# Substitutions in a minibinder against a DUF3006 protein

The target was a DUF3006 domain-containing protein from Halobacillus.

Target sequence: MRYTIDRFENGKAVLLEKGNEFNEKLIPIERMPSHAKEGDLVEPADLGHGKDYQVLEQETAERRKQAKEKLEKLKKKNKKK

Starting binder sequence: SNEILYVKSLRIATPNNLIAIYVPEGDTYEPLSIDLIEDLAREFVKDLPGVTTATVEVYGRDEDGREIRRTLEVPIN

Here is the predicted structure of the unmutated complex.
Amino acid sequence: MRYTIDRFENGKAVLLEKGNEFNEKLIPIERMPSHAKEGDLVEPADLGHGKDYQVLEQETAERRKQAKEKLEKLKKKNKKK
Amino acid sequence: SNEILYVKSLRIATPNNLIAIYVPEGDTYEPLSIDLIEDLAREFVKDLPGVTTATVEVYGRDEDGREIRRTLEVPIN
Repeated sequence: MRYTIDRFENGKAVLLEKGNEFNEKLIPIERMPSHAKEGDLVEPADLGHGKDYQVLEQETAERRKQAKEKLEKLKKKNKKK
Repeated sequence: SNEILYVKSLRIATPNNLIAIYVPEGDTYEPLSIDLIEDLAREFVKDLPGVTTATVEVYGRDEDGREIRRTLEVPIN
């Protein structure tokens, strides 16, 4: 099961289940990898040391790239207005 | 108006689904106009059937440097 980190709030990571994002899952921040950021894709993994999730690095990068490409295309259009 | 928000993250949603999250590269604040944010929301939802409104939650700073969590309602036409 894959999740998006929606935000960090009150010592918790708010995870949104892919395909069912109205269901928020609250996970203590210490169970996330220390490098995890808002917007990252994560999935459950037993990494030891109390870490229950891993960041899907390639998938996260691809999602960020696609969003950035849409934004850059729109910036070019808005320059002509 | 074409107000600039210094965006840390954006969330684009329809009433039933979170559609996209955008976080600027390098853990930075990216200056984006409200018009551009709305156009981005439209681009993400343009192929979804039955969507007439998207909601964008913007986390960042305004032009005065105040931290904001601002909600934009975006009509889809």

Binding was never measured, and every structure and outcome described here is a computational prediction.

## Step 1: L36->I

The substitution L36->I, in the binder's helix, left predicted binding about level with the starting design, which remained the reference. Leucine had rested against target L71, L74 and K75, whereas isoleucine met target N78. The site appeared to tolerate a differently branched hydrophobic side chain.

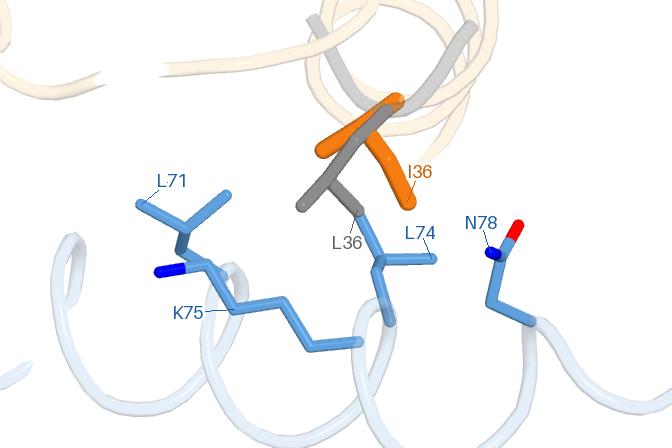
Binder L36->I, with the old side chain in gray, the new one in orange, and target L71, L74, K75 and N78 in blue. Each close-up shows one of several predicted models, with close polar atoms joined by dashes; some don't hold up in repeat predictions, and the text doesn't count them.

## Step 2: R11->A

In the binder's first strand, R11->A was neither favored nor disfavored by the calculation and was not kept. Alanine gave up a salt bridge to target D6 but also removed a positive charge near target R7. These effects may have offset each other.

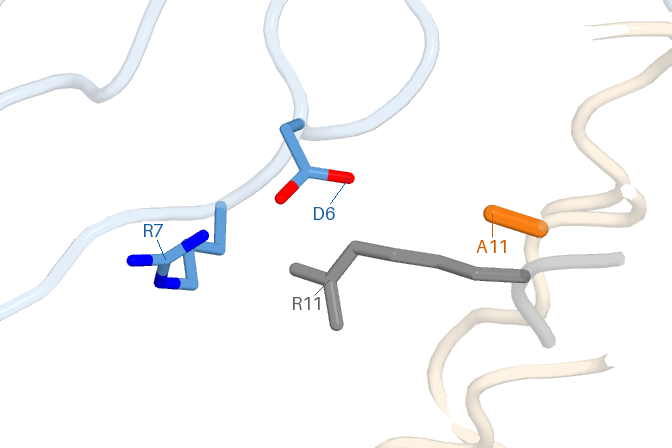
Binder R11->A beside target D6 and R7.

## Step 3: N17->Y

N17->Y, in the binder's second strand, made little difference to predicted binding. Asparagine had only grazed target E21 and F22. The larger tyrosine reached target G19 without evident benefit, and the reference stood.

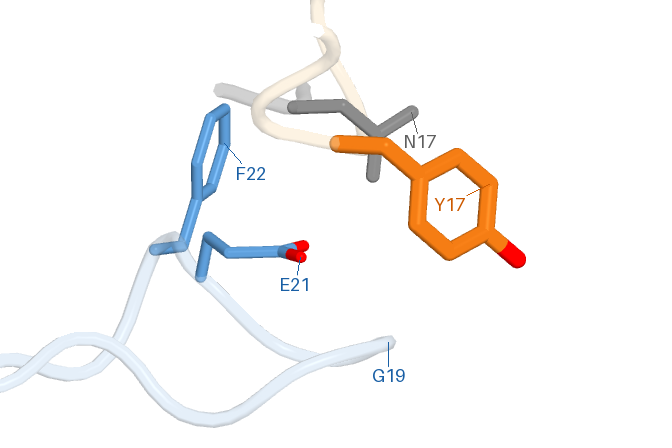
Binder N17->Y with target G19, E21 and F22.

## Step 4: I21->V

With I21->V in the same strand, the binder was about as likely to bind, by the model, and the reference was retained. Although shorter by a carbon, valine preserved the contact with target T4 and added one with target R63.

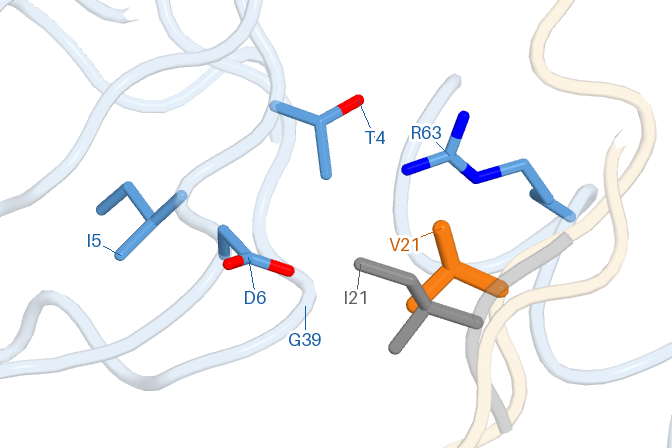
Binder I21->V among target T4, D6, G39 and R63.

## Step 5: L36->E

The helix substitution L36->E was predicted to impair binding and was discarded. The model could not place this binder with confidence, so its contacts could not be interpreted. A charged carboxylate was probably a poor replacement for leucine against target L71 and L74, even with target K75 nearby.

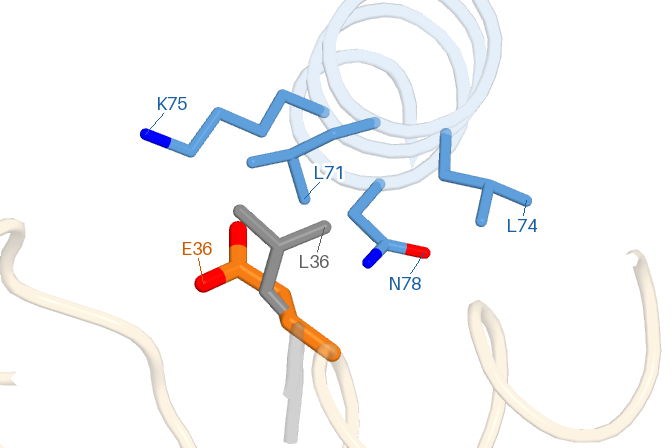
Binder L36->E with target L71, L74, K75 and N78.

## Step 6: N17->R

The calculation was essentially indifferent to N17->R, which was not adopted. Arginine only brushed target E21, forming no salt bridge despite the opposite charge. Elsewhere, binder E25 lost its salt bridge to target K68 at no apparent net cost.

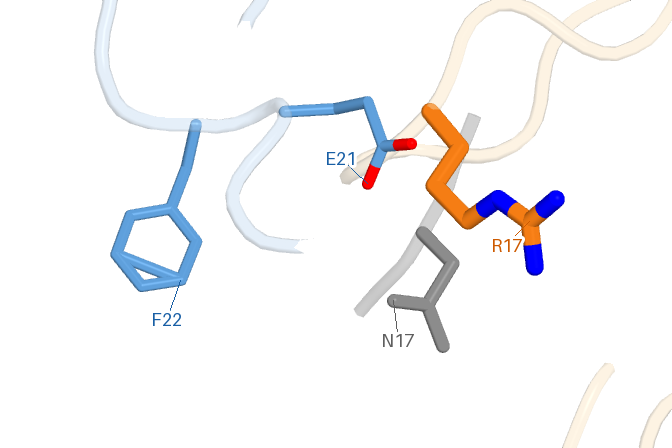
Binder N17->R near target E21 and F22.

## Step 7: E25->D

Shortening an acidic loop residue of the binder, E25->D, had no clear effect on predicted binding, so glutamate stayed. Aspartate lay against target K68 and maintained the salt bridge, suggesting that either length could supply the charge.

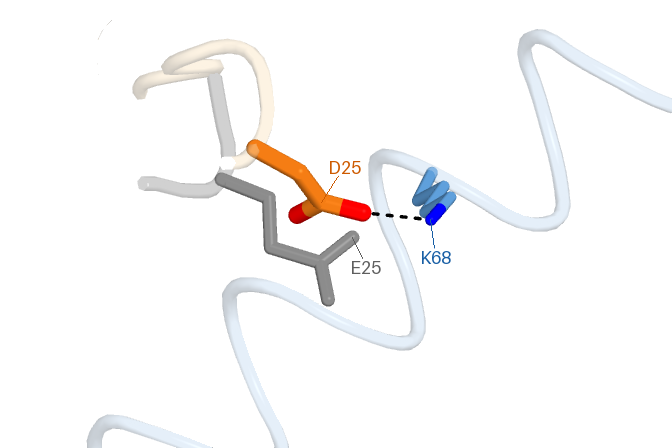
Binder E25->D beside target K68.

## Step 8: V23->L

V23->L, in the same loop, was predicted to stabilize the complex and gave the new reference. Leucine retained the backbone hydrogen bond to target R64 but lost valine's packing against that residue, and the binder shifted on the target.

Binder Y22 left target A67 and K68 and settled against target T4, which binder I21 no longer contacted. Binder L18 reached target F22, and binder K8 formed a salt bridge with target E38. The benefit plausibly came from this wider rearrangement.

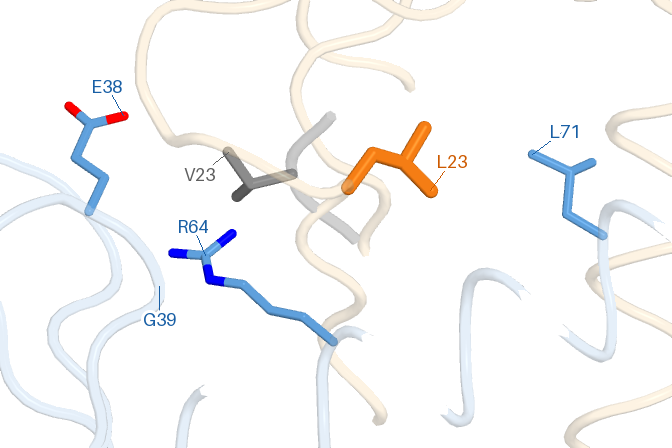
Binder V23->L among target E38, G39, R64 and L71.

## Step 9: L36->K

A binder carrying L36->K was predicted to bind more weakly than the new reference and was set aside. Lysine contacted target N78 in place of L71, L74 and K75. Isoleucine had made the same exchange harmlessly in the earlier background, while glutamate had been disfavored, so charge at this hydrophobic site was the likelier problem.

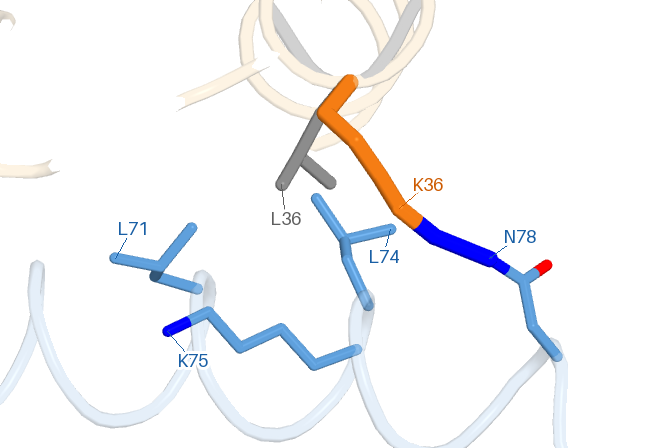
Binder L36->K with target L71, L74, K75 and N78.

## Step 10: L32->E

The calculation disfavored L32->E, in the binder's third strand, and leucine was retained. Glutamate still touched target L71 and even gained a salt bridge to target K75, while binder E30 lost contact with L71. The ion pair apparently did not repay the cost of placing a charge against a nonpolar surface.

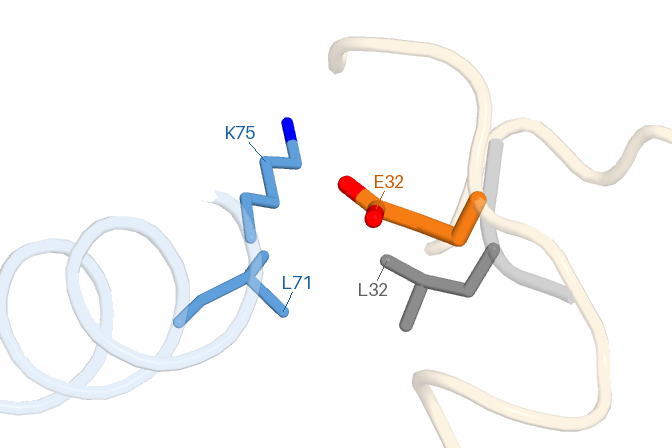
Binder L32->E beside target L71 and K75.

## Step 11: N17->H

Predicted binding stayed about the same with N17->H, and the reference was unchanged. Like asparagine, histidine made only glancing contact with target F22. Together with the tyrosine and arginine variants, this suggested a peripheral, permissive position.

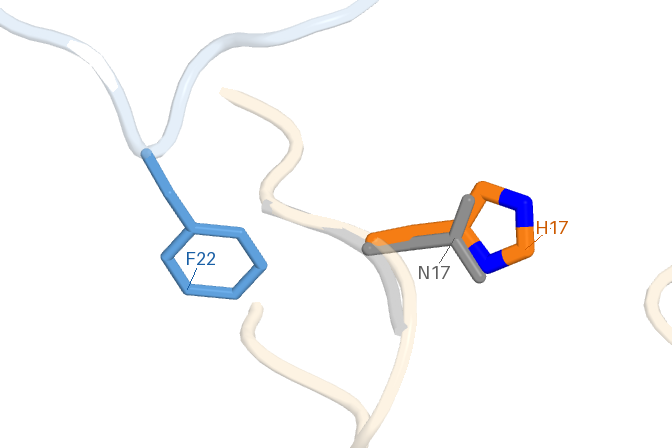
Binder N17->H near target F22.

## Step 12: P24->T

The loop substitution P24->T was roughly neutral in the model and was not carried forward. Proline had scarcely reached target R64 and K68. Threonine made a backbone hydrogen bond to R64, which also gained a salt bridge from binder E25. Losses may have balanced these gains, since binder K8 parted from target E38 and binder E43 from target K70.

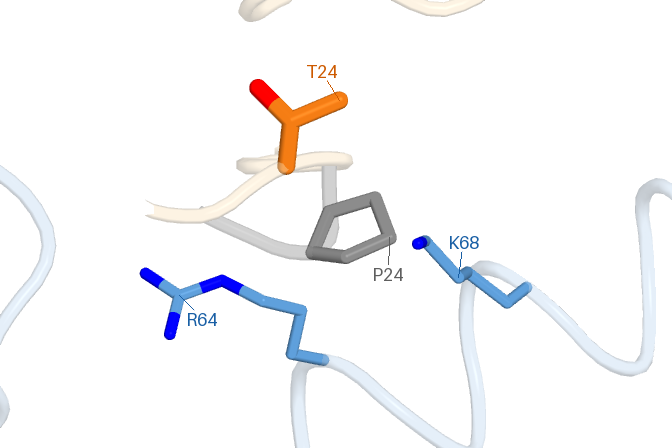
Binder P24->T with target R64 and K68.

## Step 13: L23->Y

L23->Y made the binder less likely to bind, by the model, and was rejected. The backbone hydrogen bond to target R64 gave way to a hydrogen bond with target D6 and packing against target E38 and G39. As the binder shifted, its Y22 moved from target T4 and D6 to L71, and its L18 lost target F22. The bulky ring seemed to displace its neighbor, partly undoing the rearrangement of step 8.

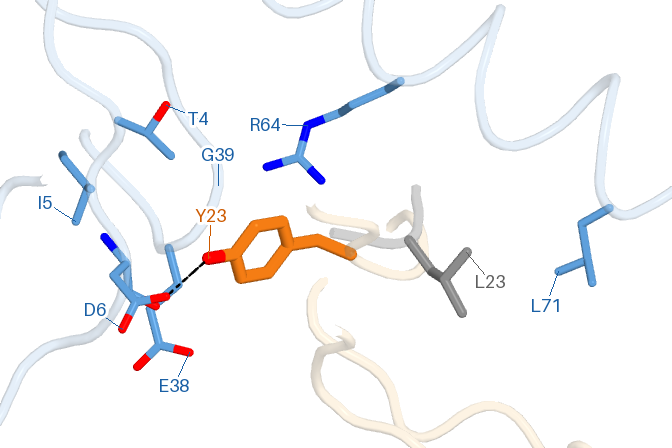
Binder L23->Y among target T4, D6, E38, G39, R64 and L71.

## Step 14: Y22->F/P24->G

The paired binder substitutions Y22->F/P24->G were predicted to improve binding, and both entered the reference. In the second strand, phenylalanine lost tyrosine's hydrogen bond to target D6 but still lay against target T4, D6 and G39, and now also E38. In the loop, glycine only skimmed target R64.

A less polar ring may have suited the site, or glycine's flexibility may have eased the loop into place. Neither substitution was tested alone, so neither could be given the credit.

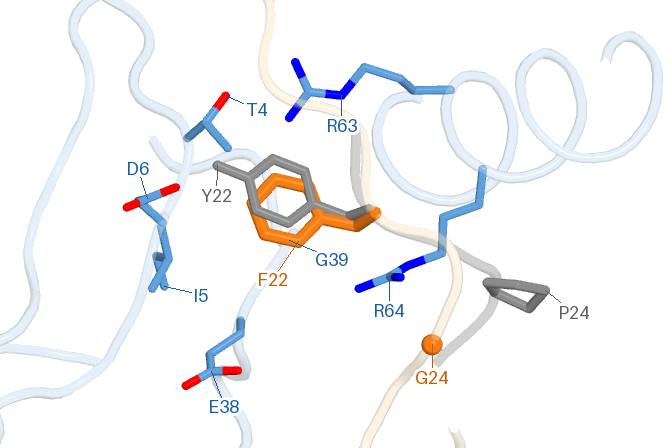
Binder Y22->F/P24->G with target T4, D6, E38, G39 and R64.

## Step 15: L23->M

The model predicted that L23->M would destabilize the complex, so leucine stayed. It had lightly touched target A67 and L71, and methionine kept only the faint contact with L71. So small a difference did not explain the result.

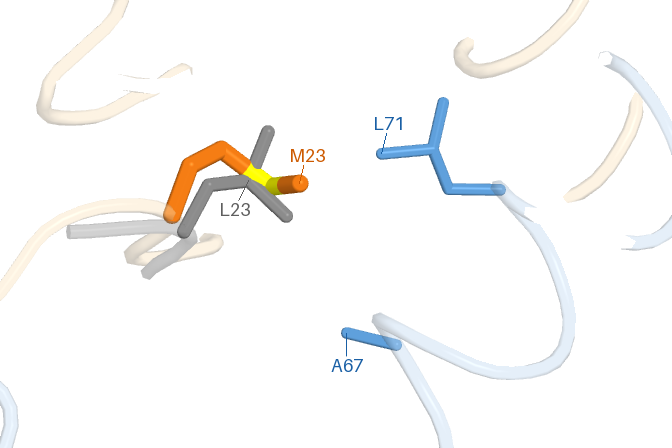
Binder L23->M near target A67 and L71.

## Step 16: L32->W

Weaker binding was predicted for L32->W, which was dropped. Tryptophan still met target L71, but binder E30 and L40 lost their contacts with that residue, and binder E43 moved from target L74 to K70. The large indole probably crowded the side chains that shared this surface.

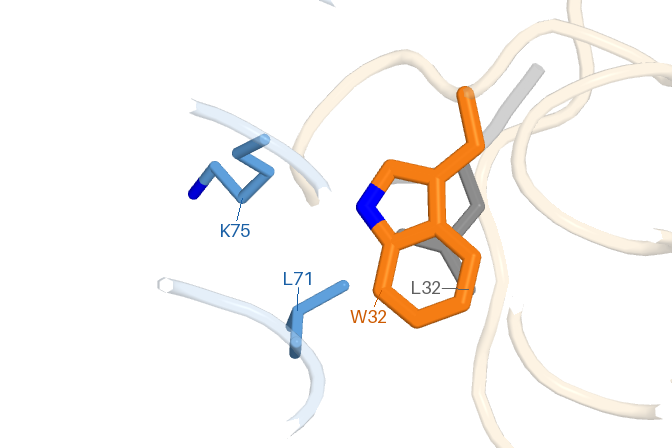
Binder L32->W beside target L71 and K75.

## Step 17: F44->G

F44->G, in the binder's helix, left the predicted stability of the complex largely unchanged and was not kept. The ring's packing against target A67 and K70 vanished, and other helix contacts with target L71 and L74 thinned. In possible compensation, binder L23 settled against target A67 and L71, and binder R11 formed a hydrogen bond to the backbone of target D6.

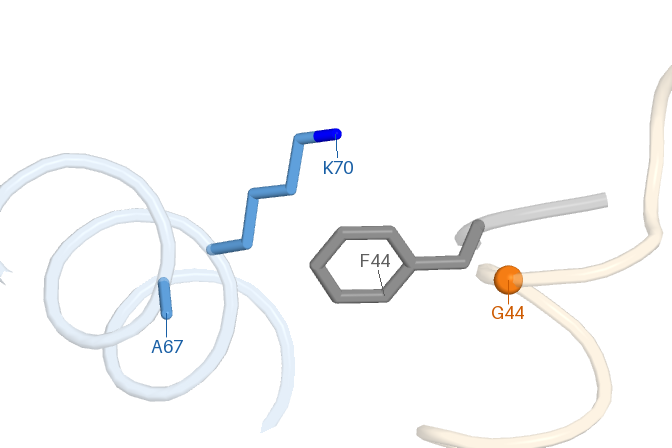
Binder F44->G with target A67 and K70.

## Step 18: A13->G

In the binder's first strand, A13->G was disfavored by the calculation, and alanine remained. Its methyl group had made marginal contact with target F22, whereas glycine had no persistent partner. Glycine's poor tendency to form strands may have mattered more than that small loss.

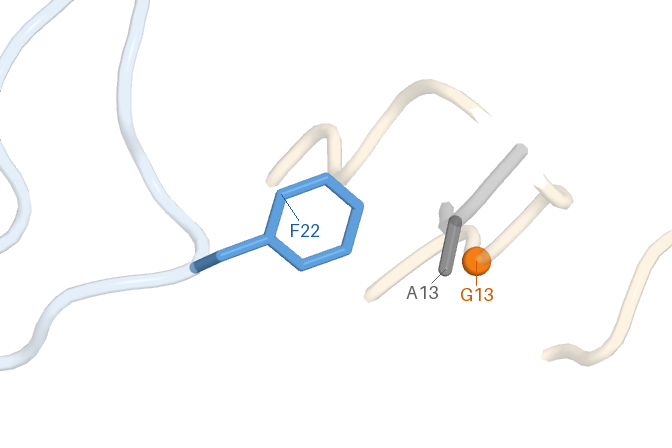
Binder A13->G near target F22.

## Step 19: Y59->R

With Y59->R in its fourth strand, the binder was predicted to bind far more tightly and became the reference. Tyrosine had hardly reached target E38, whereas arginine formed a salt bridge with target D6, despite lying near the positive target R7. Binder F22 lost its contact with D6, binder L23 packed against target A67, and binder E25 paired with target R64. Exchanging a weakly engaged ring for a complementary charge probably drove the large gain, perhaps helped by the loop contacts.

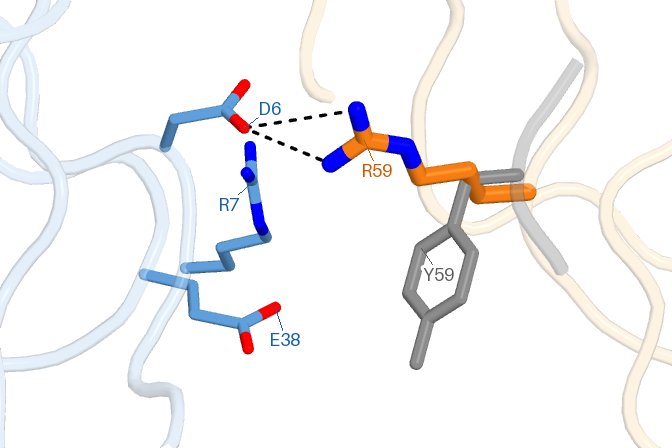
Binder Y59->R with target D6, R7 and E38.

## The design with Y22->F/V23->L/P24->G/Y59->R

The highest-ranked variant combined Y22->F/V23->L/P24->G/Y59->R. It was predicted to bind far more tightly than the starting design, and its interface was modelled with confidence.

Final binder sequence: SNEILYVKSLRIATPNNLIAIFLGEGDTYEPLSIDLIEDLAREFVKDLPGVTTATVEVRGRDEDGREIRRTLEVPIN

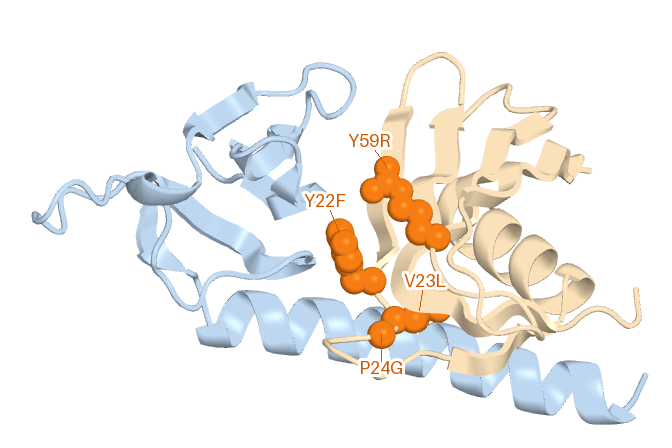
The whole final complex, with the target in pale blue, the binder in pale orange, and side chains that differ from the start as orange spheres.

## What the predictions favored

Against the target's helical surface around L71 and L74, the predictions favored medium-sized aliphatic side chains, supplied by binder L32, L36 and the unvaried L40. Isoleucine was tolerated at position 36. Binder F44 extended this patch to target A67 and K70, although its ring appeared dispensable.

In the binder's second strand and adjoining loop, the favored combination was phenylalanine at 22, against target T4, E38 and G39, with glycine at 24, whose backbone bonded to target R64. Between them, leucine lay against target A67, K68 and L71 and was preferred to valine, methionine and tyrosine.

At target D6, the predictions strongly favored arginine at binder position 59. Binder R11 also paired with D6, but had been replaceable in the starting design. Acidic binder residues complemented the target's basic ones, with E25 meeting target K37 and R64, and E30 meeting target K68 and K75. Binder position 17 showed no clear preference.

By the model, the substitutions to avoid in the binder were a charge of either sign at 36, glutamate or tryptophan at 32, the tested alternatives to leucine at 23, and glycine at 13. Added charge was favored where it replaced a marginal contact with a salt bridge, and disfavored where it replaced a leucine packed against the target's hydrophobic surface.